Biochemist: This site mixes greasy methionine, leucine and phenylalanine side chains with charged arginines and carboxylates, so a binder has to deal with both kinds of chemistry at close quarters. The target is a MarR family transcriptional regulator from Halobacteria, possibly a single domain of it, and the design is an 83-residue minibinder.

The target sequence is: MTRKYTQRDYVHMSVMRVRDWEFDARDIQTVIADDYDTEVSYETIRGALKTLREEGLLELTDDGNHYKRNF

The starting binder is: MTKKEKELLEEFSENYNRIMKFLEKIKKNPQPKKLKRKQIKTLKFFIDVFEDEVDDFDFEDDEVKDTLESMISEMEEKIKEVQ

The predicted pose of the binder on its target:
Amino acid sequence: MTRKYTQRDYVHMSVMRVRDWEFDARDIQTVIADDYDTEVSYETIRGALKTLREEGLLELTDDGNHYKRNF
Amino acid sequence: MTKKEKELLEEFSENYNRIMKFLEKIKKNPQPKKLKRKQIKTLKFFIDVFEDEVDDFDFEDDEVKDTLESMISEMEEKIKEVQ
């Protein structure tokens, strides 16, 4: 039986699994599609990543276009 | 242990180390109470995902399962220290 995850949950799960040191929302969208066989909107991903940054779990790179884990 | 068990252990160990590092960081650098609550909620979700993975995995080697469960317990105990 498939557990019900929200779209934001998939973003969180994918941040734990992304292999790149620096990543953007498109990278996370690719992880979600590849590892969980589902699609989450770009806008939902952007919002979830911004929230993780506000929590201090992510930080923006110097170019302002990518995130890196602060954990 | 099997190849699948080794891969799971490697993935868990990496994420375990990351979560423990973040928890130590916020323990050493006090966070505003509202922000800390959100951080802890997010980390508890990560731990719940690990717990589900262990529960769903078909272990051949019970020592691997015990090791993963010990990592989960250590993260949960660390959260109590930080709260």

Structural biologist: All the structures and outcomes here come from computation, and none is an experimental measurement. The binder presents helices 1 and 2 to the target. Each mutant alters the binder and is compared with the baseline, meaning the best design up to that point.

Biochemist: What does Gln39Arg/Phe45Gln do?

Structural biologist: The prediction is essentially unchanged, so the baseline stays. On helix 2, Arg39 keeps the glutamine's hydrogen bond to the backbone of target Glu55. Phe45 lies against target Asp9, His12 and Met13, whereas Gln45 retains only His12. New contacts from binder Val49 and Asp52 may compensate.

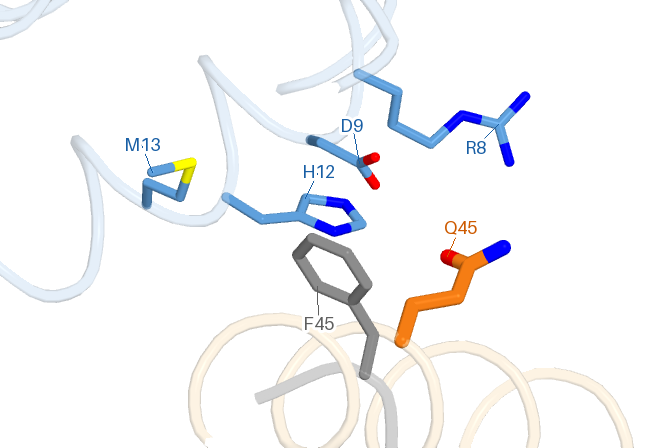
Phe45Gln is shown near target Arg8, Asp9, His12 and Met13, with the old side chain gray, the new one orange and target residues blue. The close-ups each come from a single predicted structure, whose polar contacts are dashed; the text goes by what most predictions agree on, which may be fewer bonds.

Biochemist: And Phe46Lys?

Structural biologist: The modelled interface deteriorates sharply. Phe46, on helix 2, rests against target His12, Met16 and Phe71. Lysine keeps the latter two and hydrogen-bonds to the His12 backbone, but that probably cannot repay the cost of taking a charge out of water into nonpolar surroundings.

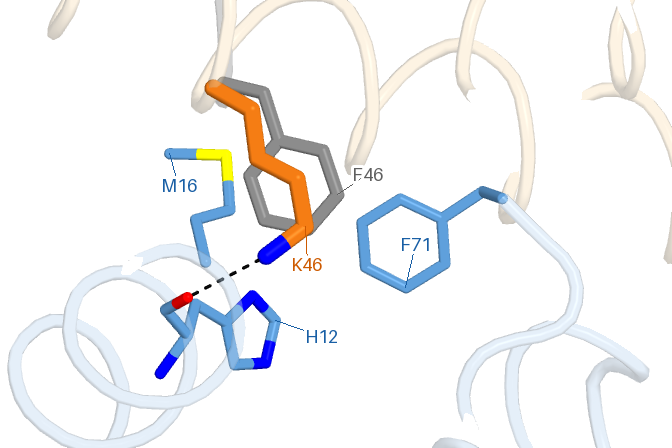
Phe46Lys is shown with target His12, Met16 and Phe71.

Biochemist: How does Leu43Tyr fare?

Structural biologist: It comes out far behind in the prediction. Leu43 on helix 2 only grazes target Leu57, and tyrosine makes fuller contact with it. The contacts don't explain the loss, though the larger ring may be hard to accommodate.

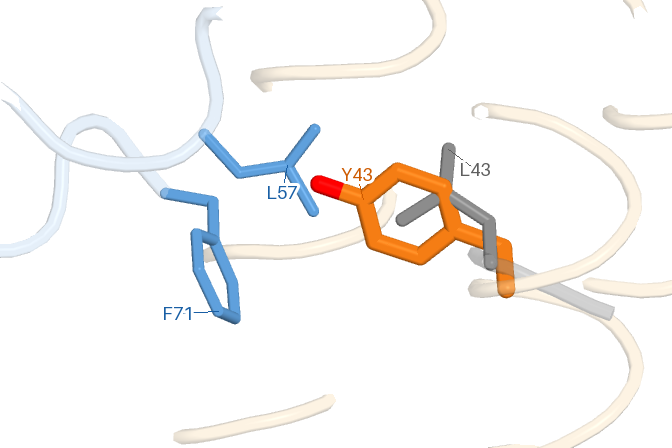
Leu43Tyr appears beside target Leu57 and Phe71.

Biochemist: What about Phe46Asp?

Structural biologist: That is computed to be strongly unfavorable. The short aspartate touches target Met16 but loses His12 and Phe71, and new contacts from binder Arg18 and Val49 don't rescue it. Since both charges do badly here, the position seems to need nonpolar bulk.

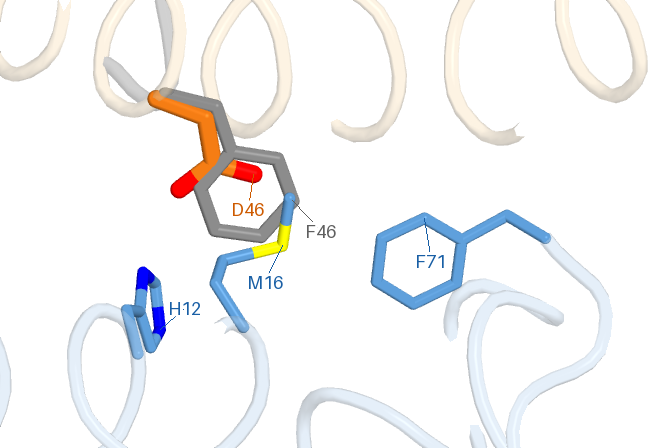
Phe46Asp is drawn with target His12, Met16 and Phe71.

Biochemist: What happens with Phe50Leu?

Structural biologist: The modelled interface improves, and this becomes the baseline. Both side chains reach from helix 2 to target Met16, so the contacts alone give no reason. Leucine may simply fit more comfortably against the methionine while keeping the contact hydrophobic.

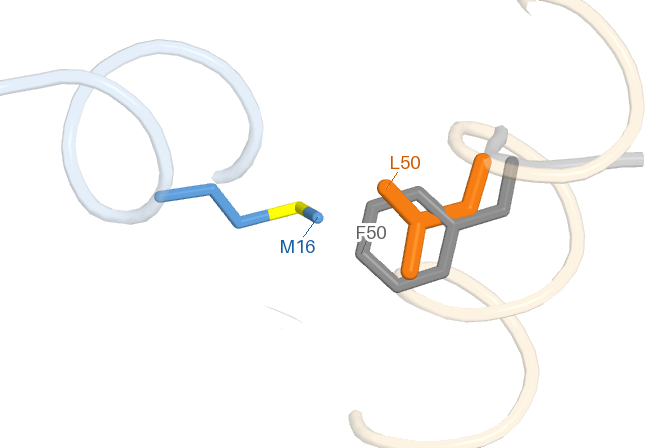
Phe50Leu is shown next to target Met16.

Biochemist: And Glu11Leu/Phe46Met?

Structural biologist: This mutant is expected to be a stronger binder, and both mutations are carried forward. On helix 1, position 11 trades a salt bridge with target Arg17 for nonpolar contact with the same residue. Met46 keeps target Met16 and Phe71 but lets go of His12, and binder Asn15 gains a hydrogen bond to the Met16 backbone. A flexible methionine may adapt well to this patch, but neither mutation can be credited alone.

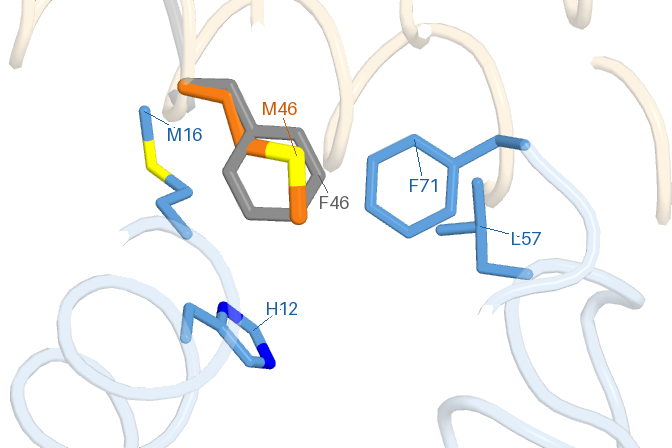
Phe46Met appears among target His12, Met16, Leu57 and Phe71.

Biochemist: What does Asn15Ser/Met46Phe give?

Structural biologist: It falls behind the baseline in the prediction. The shorter Ser15, on helix 1, loses the hydrogen bond to the backbone of target Met16, and binder Val49 also loses touch with that residue. Phe46 regains target His12. The missing bond is a plausible cause, although the returning ring could contribute.

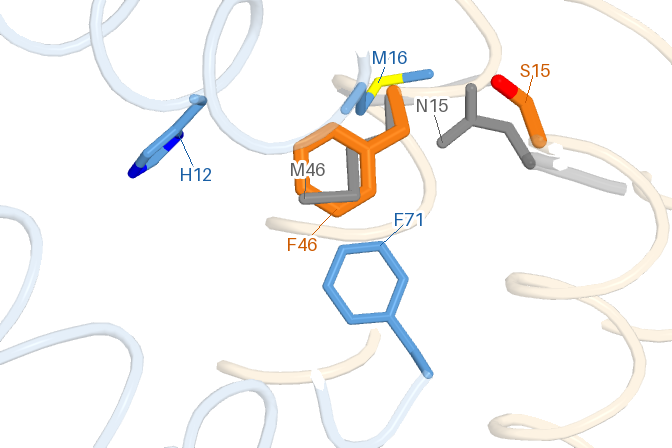
Met46Phe and Asn15Ser are shown with target His12, Met16 and Phe71.

Biochemist: How about Asn15Lys/Arg18Gln?

Structural biologist: A much weaker binder is expected. Lys15 gives up the backbone bond to target Met16 and brings a positive charge near target Arg69. Gln18, a turn along helix 1, removes a similar pairing of like charges, but loses its contact with Arg69 while keeping target Phe71. Binder Phe22 loses Phe71. Repulsion and poorer packing may both count.

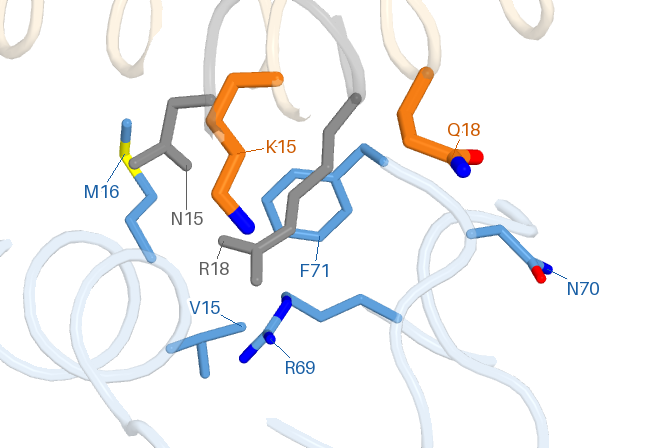
Arg18Gln and Asn15Lys are drawn near target Met16, Arg69 and Phe71.

Biochemist: And Thr42Ile/Asp52Glu?

Structural biologist: It comes out about level in the prediction and isn't kept. On helix 2, Ile42 sacrifices threonine's hydrogen bond to target Glu55 but touches target Leu52 as well as Leu57. Binder Glu52 loses aspartate's hydrogen bond to target Tyr5, and binder Gln39 and Leu50 lose some packing. The added hydrophobic contact may offset these losses.

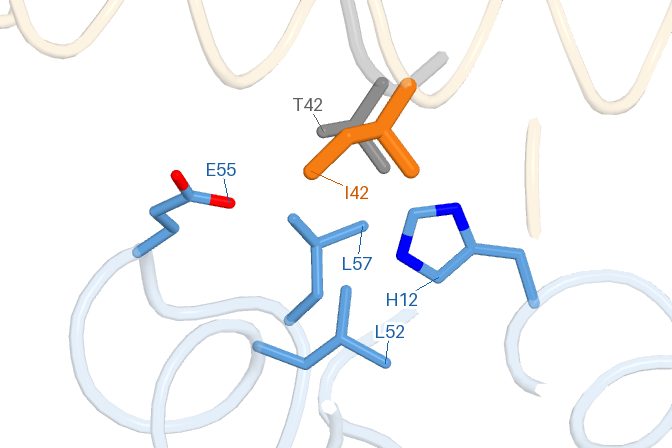
Thr42Ile is shown among target His12, Leu52, Glu55 and Leu57.

Biochemist: What is the effect of Leu35His/Met46Gln?

Structural biologist: The modelled interface deteriorates greatly. His35 on helix 2 loses leucine's contact with target Glu55, and binder Gln39 and Thr42 also loosen their hold on that glutamate. Gln46 still meets target Met16 and Phe71 and bonds to the His12 backbone, as lysine does. That fits a penalty for polarity at 46, though either mutation could be responsible.

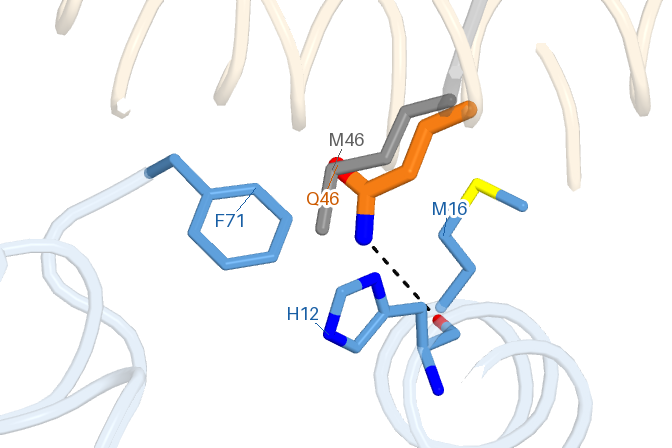
Met46Gln appears with target His12, Met16 and Phe71.

Biochemist: And Phe22Leu/Leu50Tyr?

Structural biologist: The pair is computed to be very unfavorable. Phe22 on helix 1 spans target Gly56, Leu57 and Phe71, and leucine no longer reaches Gly56. Tyr50 hardly meets target Met16, while binder Arg18, Val49 and Asp52 lose contacts too. Both substitutions may disturb the hydrophobic fit, even though binder Met46 picks up target His12.

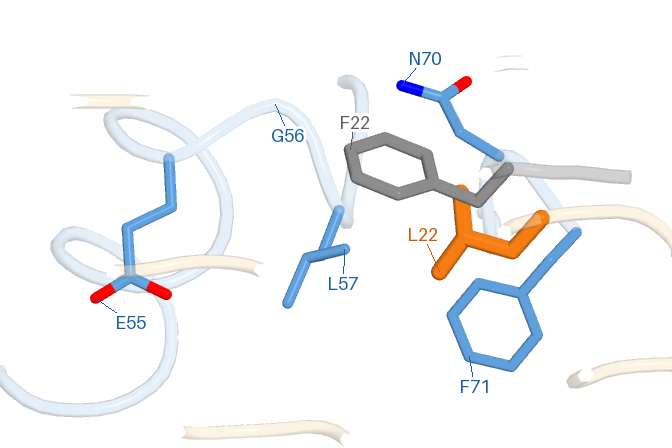
Phe22Leu is drawn beside target Gly56, Leu57 and Phe71.

Biochemist: What does Glu51Ser do?

Structural biologist: It is computed to be neutral, and the baseline stands. Neither side chain at this helix 2 position contacts the target consistently. Binder Val49 slips off target Met16 and binder Asp52 loses its bond to target Tyr5, without apparent cost.

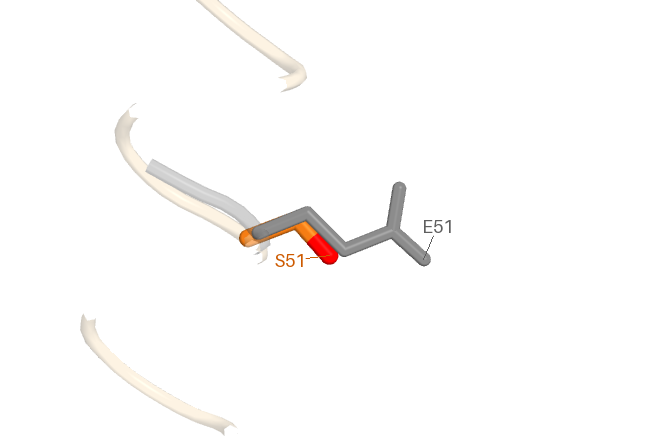
Glu51Ser is shown with no target residue close enough to draw.

Biochemist: And Lys33Ala?

Structural biologist: The modelled interface holds steady, so Lys33 stays. Neither lysine nor alanine makes a lasting target contact from this part of helix 2, which probably explains the indifference.

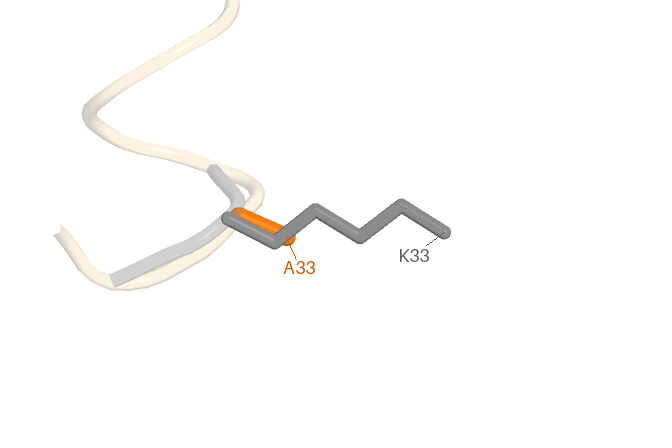
Lys33Ala appears without any target residue in drawing range.

Biochemist: How does Leu35Tyr/Leu43Ala compare?

Structural biologist: It is expected to be a far weaker binder. Tyr35 keeps contact with target Glu55, adds Glu54 and hydrogen-bonds to both backbones, while Ala43 loses a glancing contact with target Leu57. Those changes don't account for the drop. Given Leu43Tyr, leucine may be the size that supports the binder's own helix packing, but this pair doesn't isolate that.

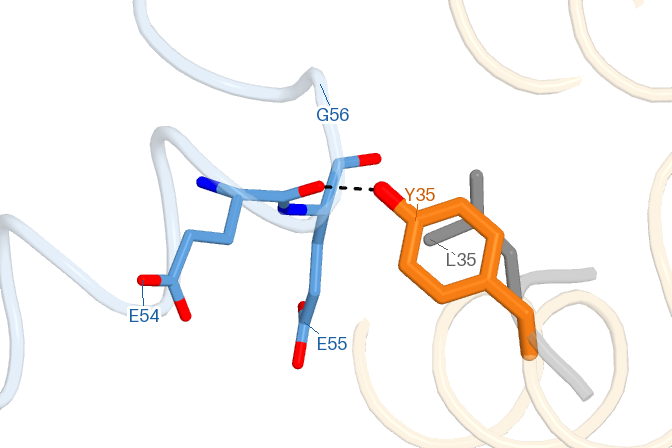
Leu35Tyr is shown near target Glu54, Glu55 and Gly56.

Biochemist: What about Lys38Tyr/Glu53Asp?

Structural biologist: The prediction is roughly a tie, and neither helix 2 mutation is adopted. Tyr38 leans on target Glu55 as lysine does, suggesting that a positive charge isn't essential there. Asp53 loses only a faint contact with target Arg17.

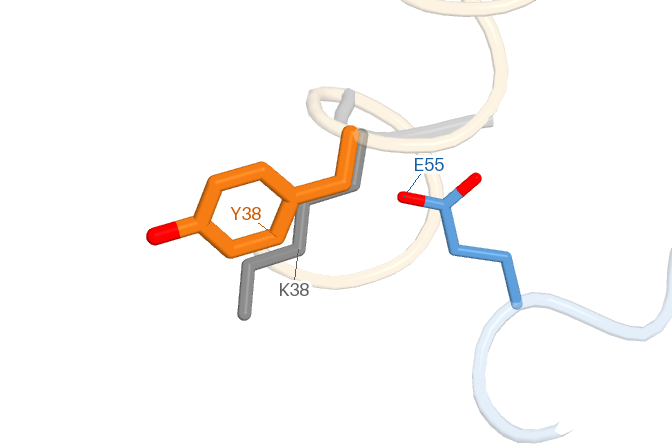
Lys38Tyr is drawn next to target Glu55.

Biochemist: And Lys25Arg/Phe45Ala?

Structural biologist: This one comes out ahead in the prediction and becomes the baseline. Lys25 on helix 1 hydrogen-bonds to target Asn70, and arginine bonds to that residue's backbone. Ala45 gives up the ring's contacts with target Tyr5, Asp9 and Met13 and only brushes His12. Binder Ile19 now reaches target Phe71, Met46 reaches target His12, and Val49 moves from target Met16 to Asp9, although Asp52 loses its bond to target Tyr5. Removing the ring may let the helices settle differently, but the arginine's share can't be separated.

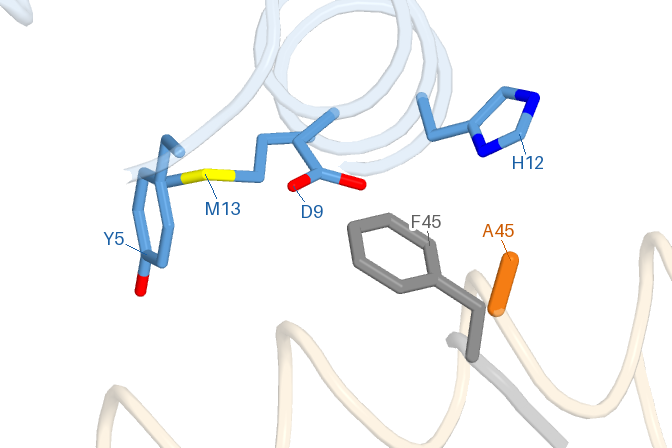
Phe45Ala appears with target Tyr5, Asp9, His12 and Met13.

Biochemist: What happens with Asn15Val/Phe22Tyr?

Structural biologist: The modelled interface deteriorates severely. Val15 still touches target Met16, but its side chain cannot hydrogen-bond to the backbone. Tyr22 keeps target Leu57 and Phe71 but loses Gly56. Binder Ile19 also leaves Phe71, while binder Arg18 gains a bond to its backbone. The lost amide, the added hydroxyl or both could be to blame.

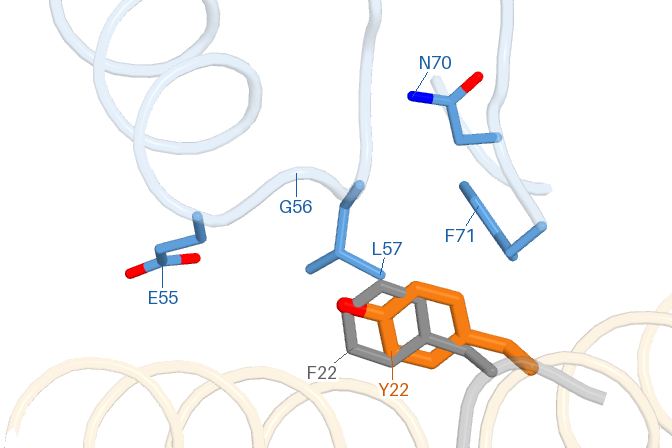
Phe22Tyr is shown beside target Gly56, Leu57 and Phe71.

Biochemist: And Tyr16His/Lys21Arg?

Structural biologist: Predicted binding is about the same, so the baseline is retained. Both positions are on helix 1 and largely outside the interface. Neither tyrosine nor histidine holds a target contact, and Arg21 merely skims target Phe71.

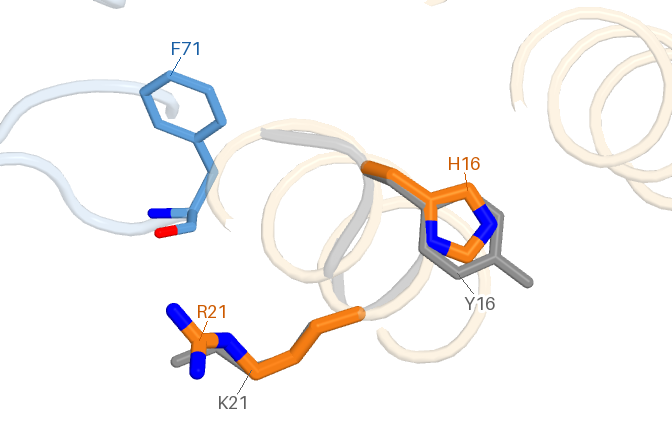
Lys21Arg and Tyr16His are drawn with target Phe71.

Biochemist: Which design is best overall?

Structural biologist: The one carrying Glu11Leu/Lys25Arg/Phe45Ala/Phe46Met/Phe50Leu. It comes out far ahead of the starting binder in the prediction, and its interface is modelled with confidence.

Its sequence is: MTKKEKELLELFSENYNRIMKFLERIKKNPQPKKLKRKQIKTLKAMIDVLEDEVDDFDFEDDEVKDTLESMISEMEEKIKEVQ

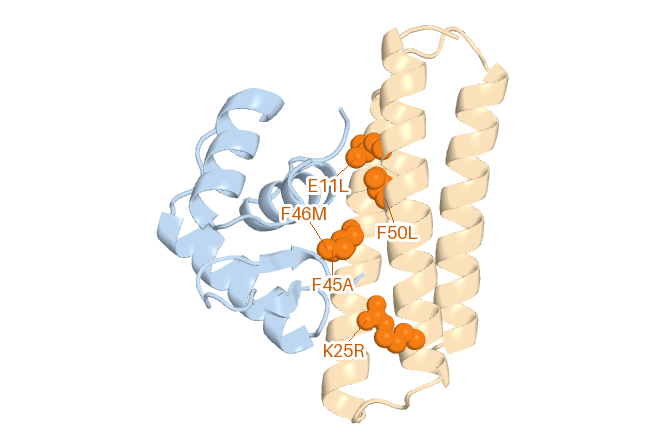
The whole final complex has the target in pale blue and the binder in pale orange, with side chains that differ from the start as orange spheres.

Biochemist: So what does this target want from a binder?

Structural biologist: The predictions favor well-fitted nonpolar side chains over target Met16, Leu57 and Phe71, supplied by binder Ile19, Phe22, Met46 and Leu50. Bigger isn't always better: leucine beats phenylalanine at 50, and position 45 can do without its ring. Binder Leu11 and Val49 extend the contact to target Arg17, Asp9 and Met13.

Around that center, they favor hydrogen bonds to the target backbone, from binder Asn15 and Arg18 to Met16, Arg25 to Asn70, and Gln39 to Glu55. Binder Thr42 also bonds to target Glu55, and binder Asp52 and Glu53 form salt bridges with target Arg3 and Arg17, though these three positions appear more tolerant.

The predictions argue most directly against a charge at binder position 46 or a tyrosine at 43. Replacing Asn15, Phe22 or Leu35 also looks risky, with evidence only from paired mutations. They favor preserving the hydrophobic fit over gaining a hydrogen bond at its expense.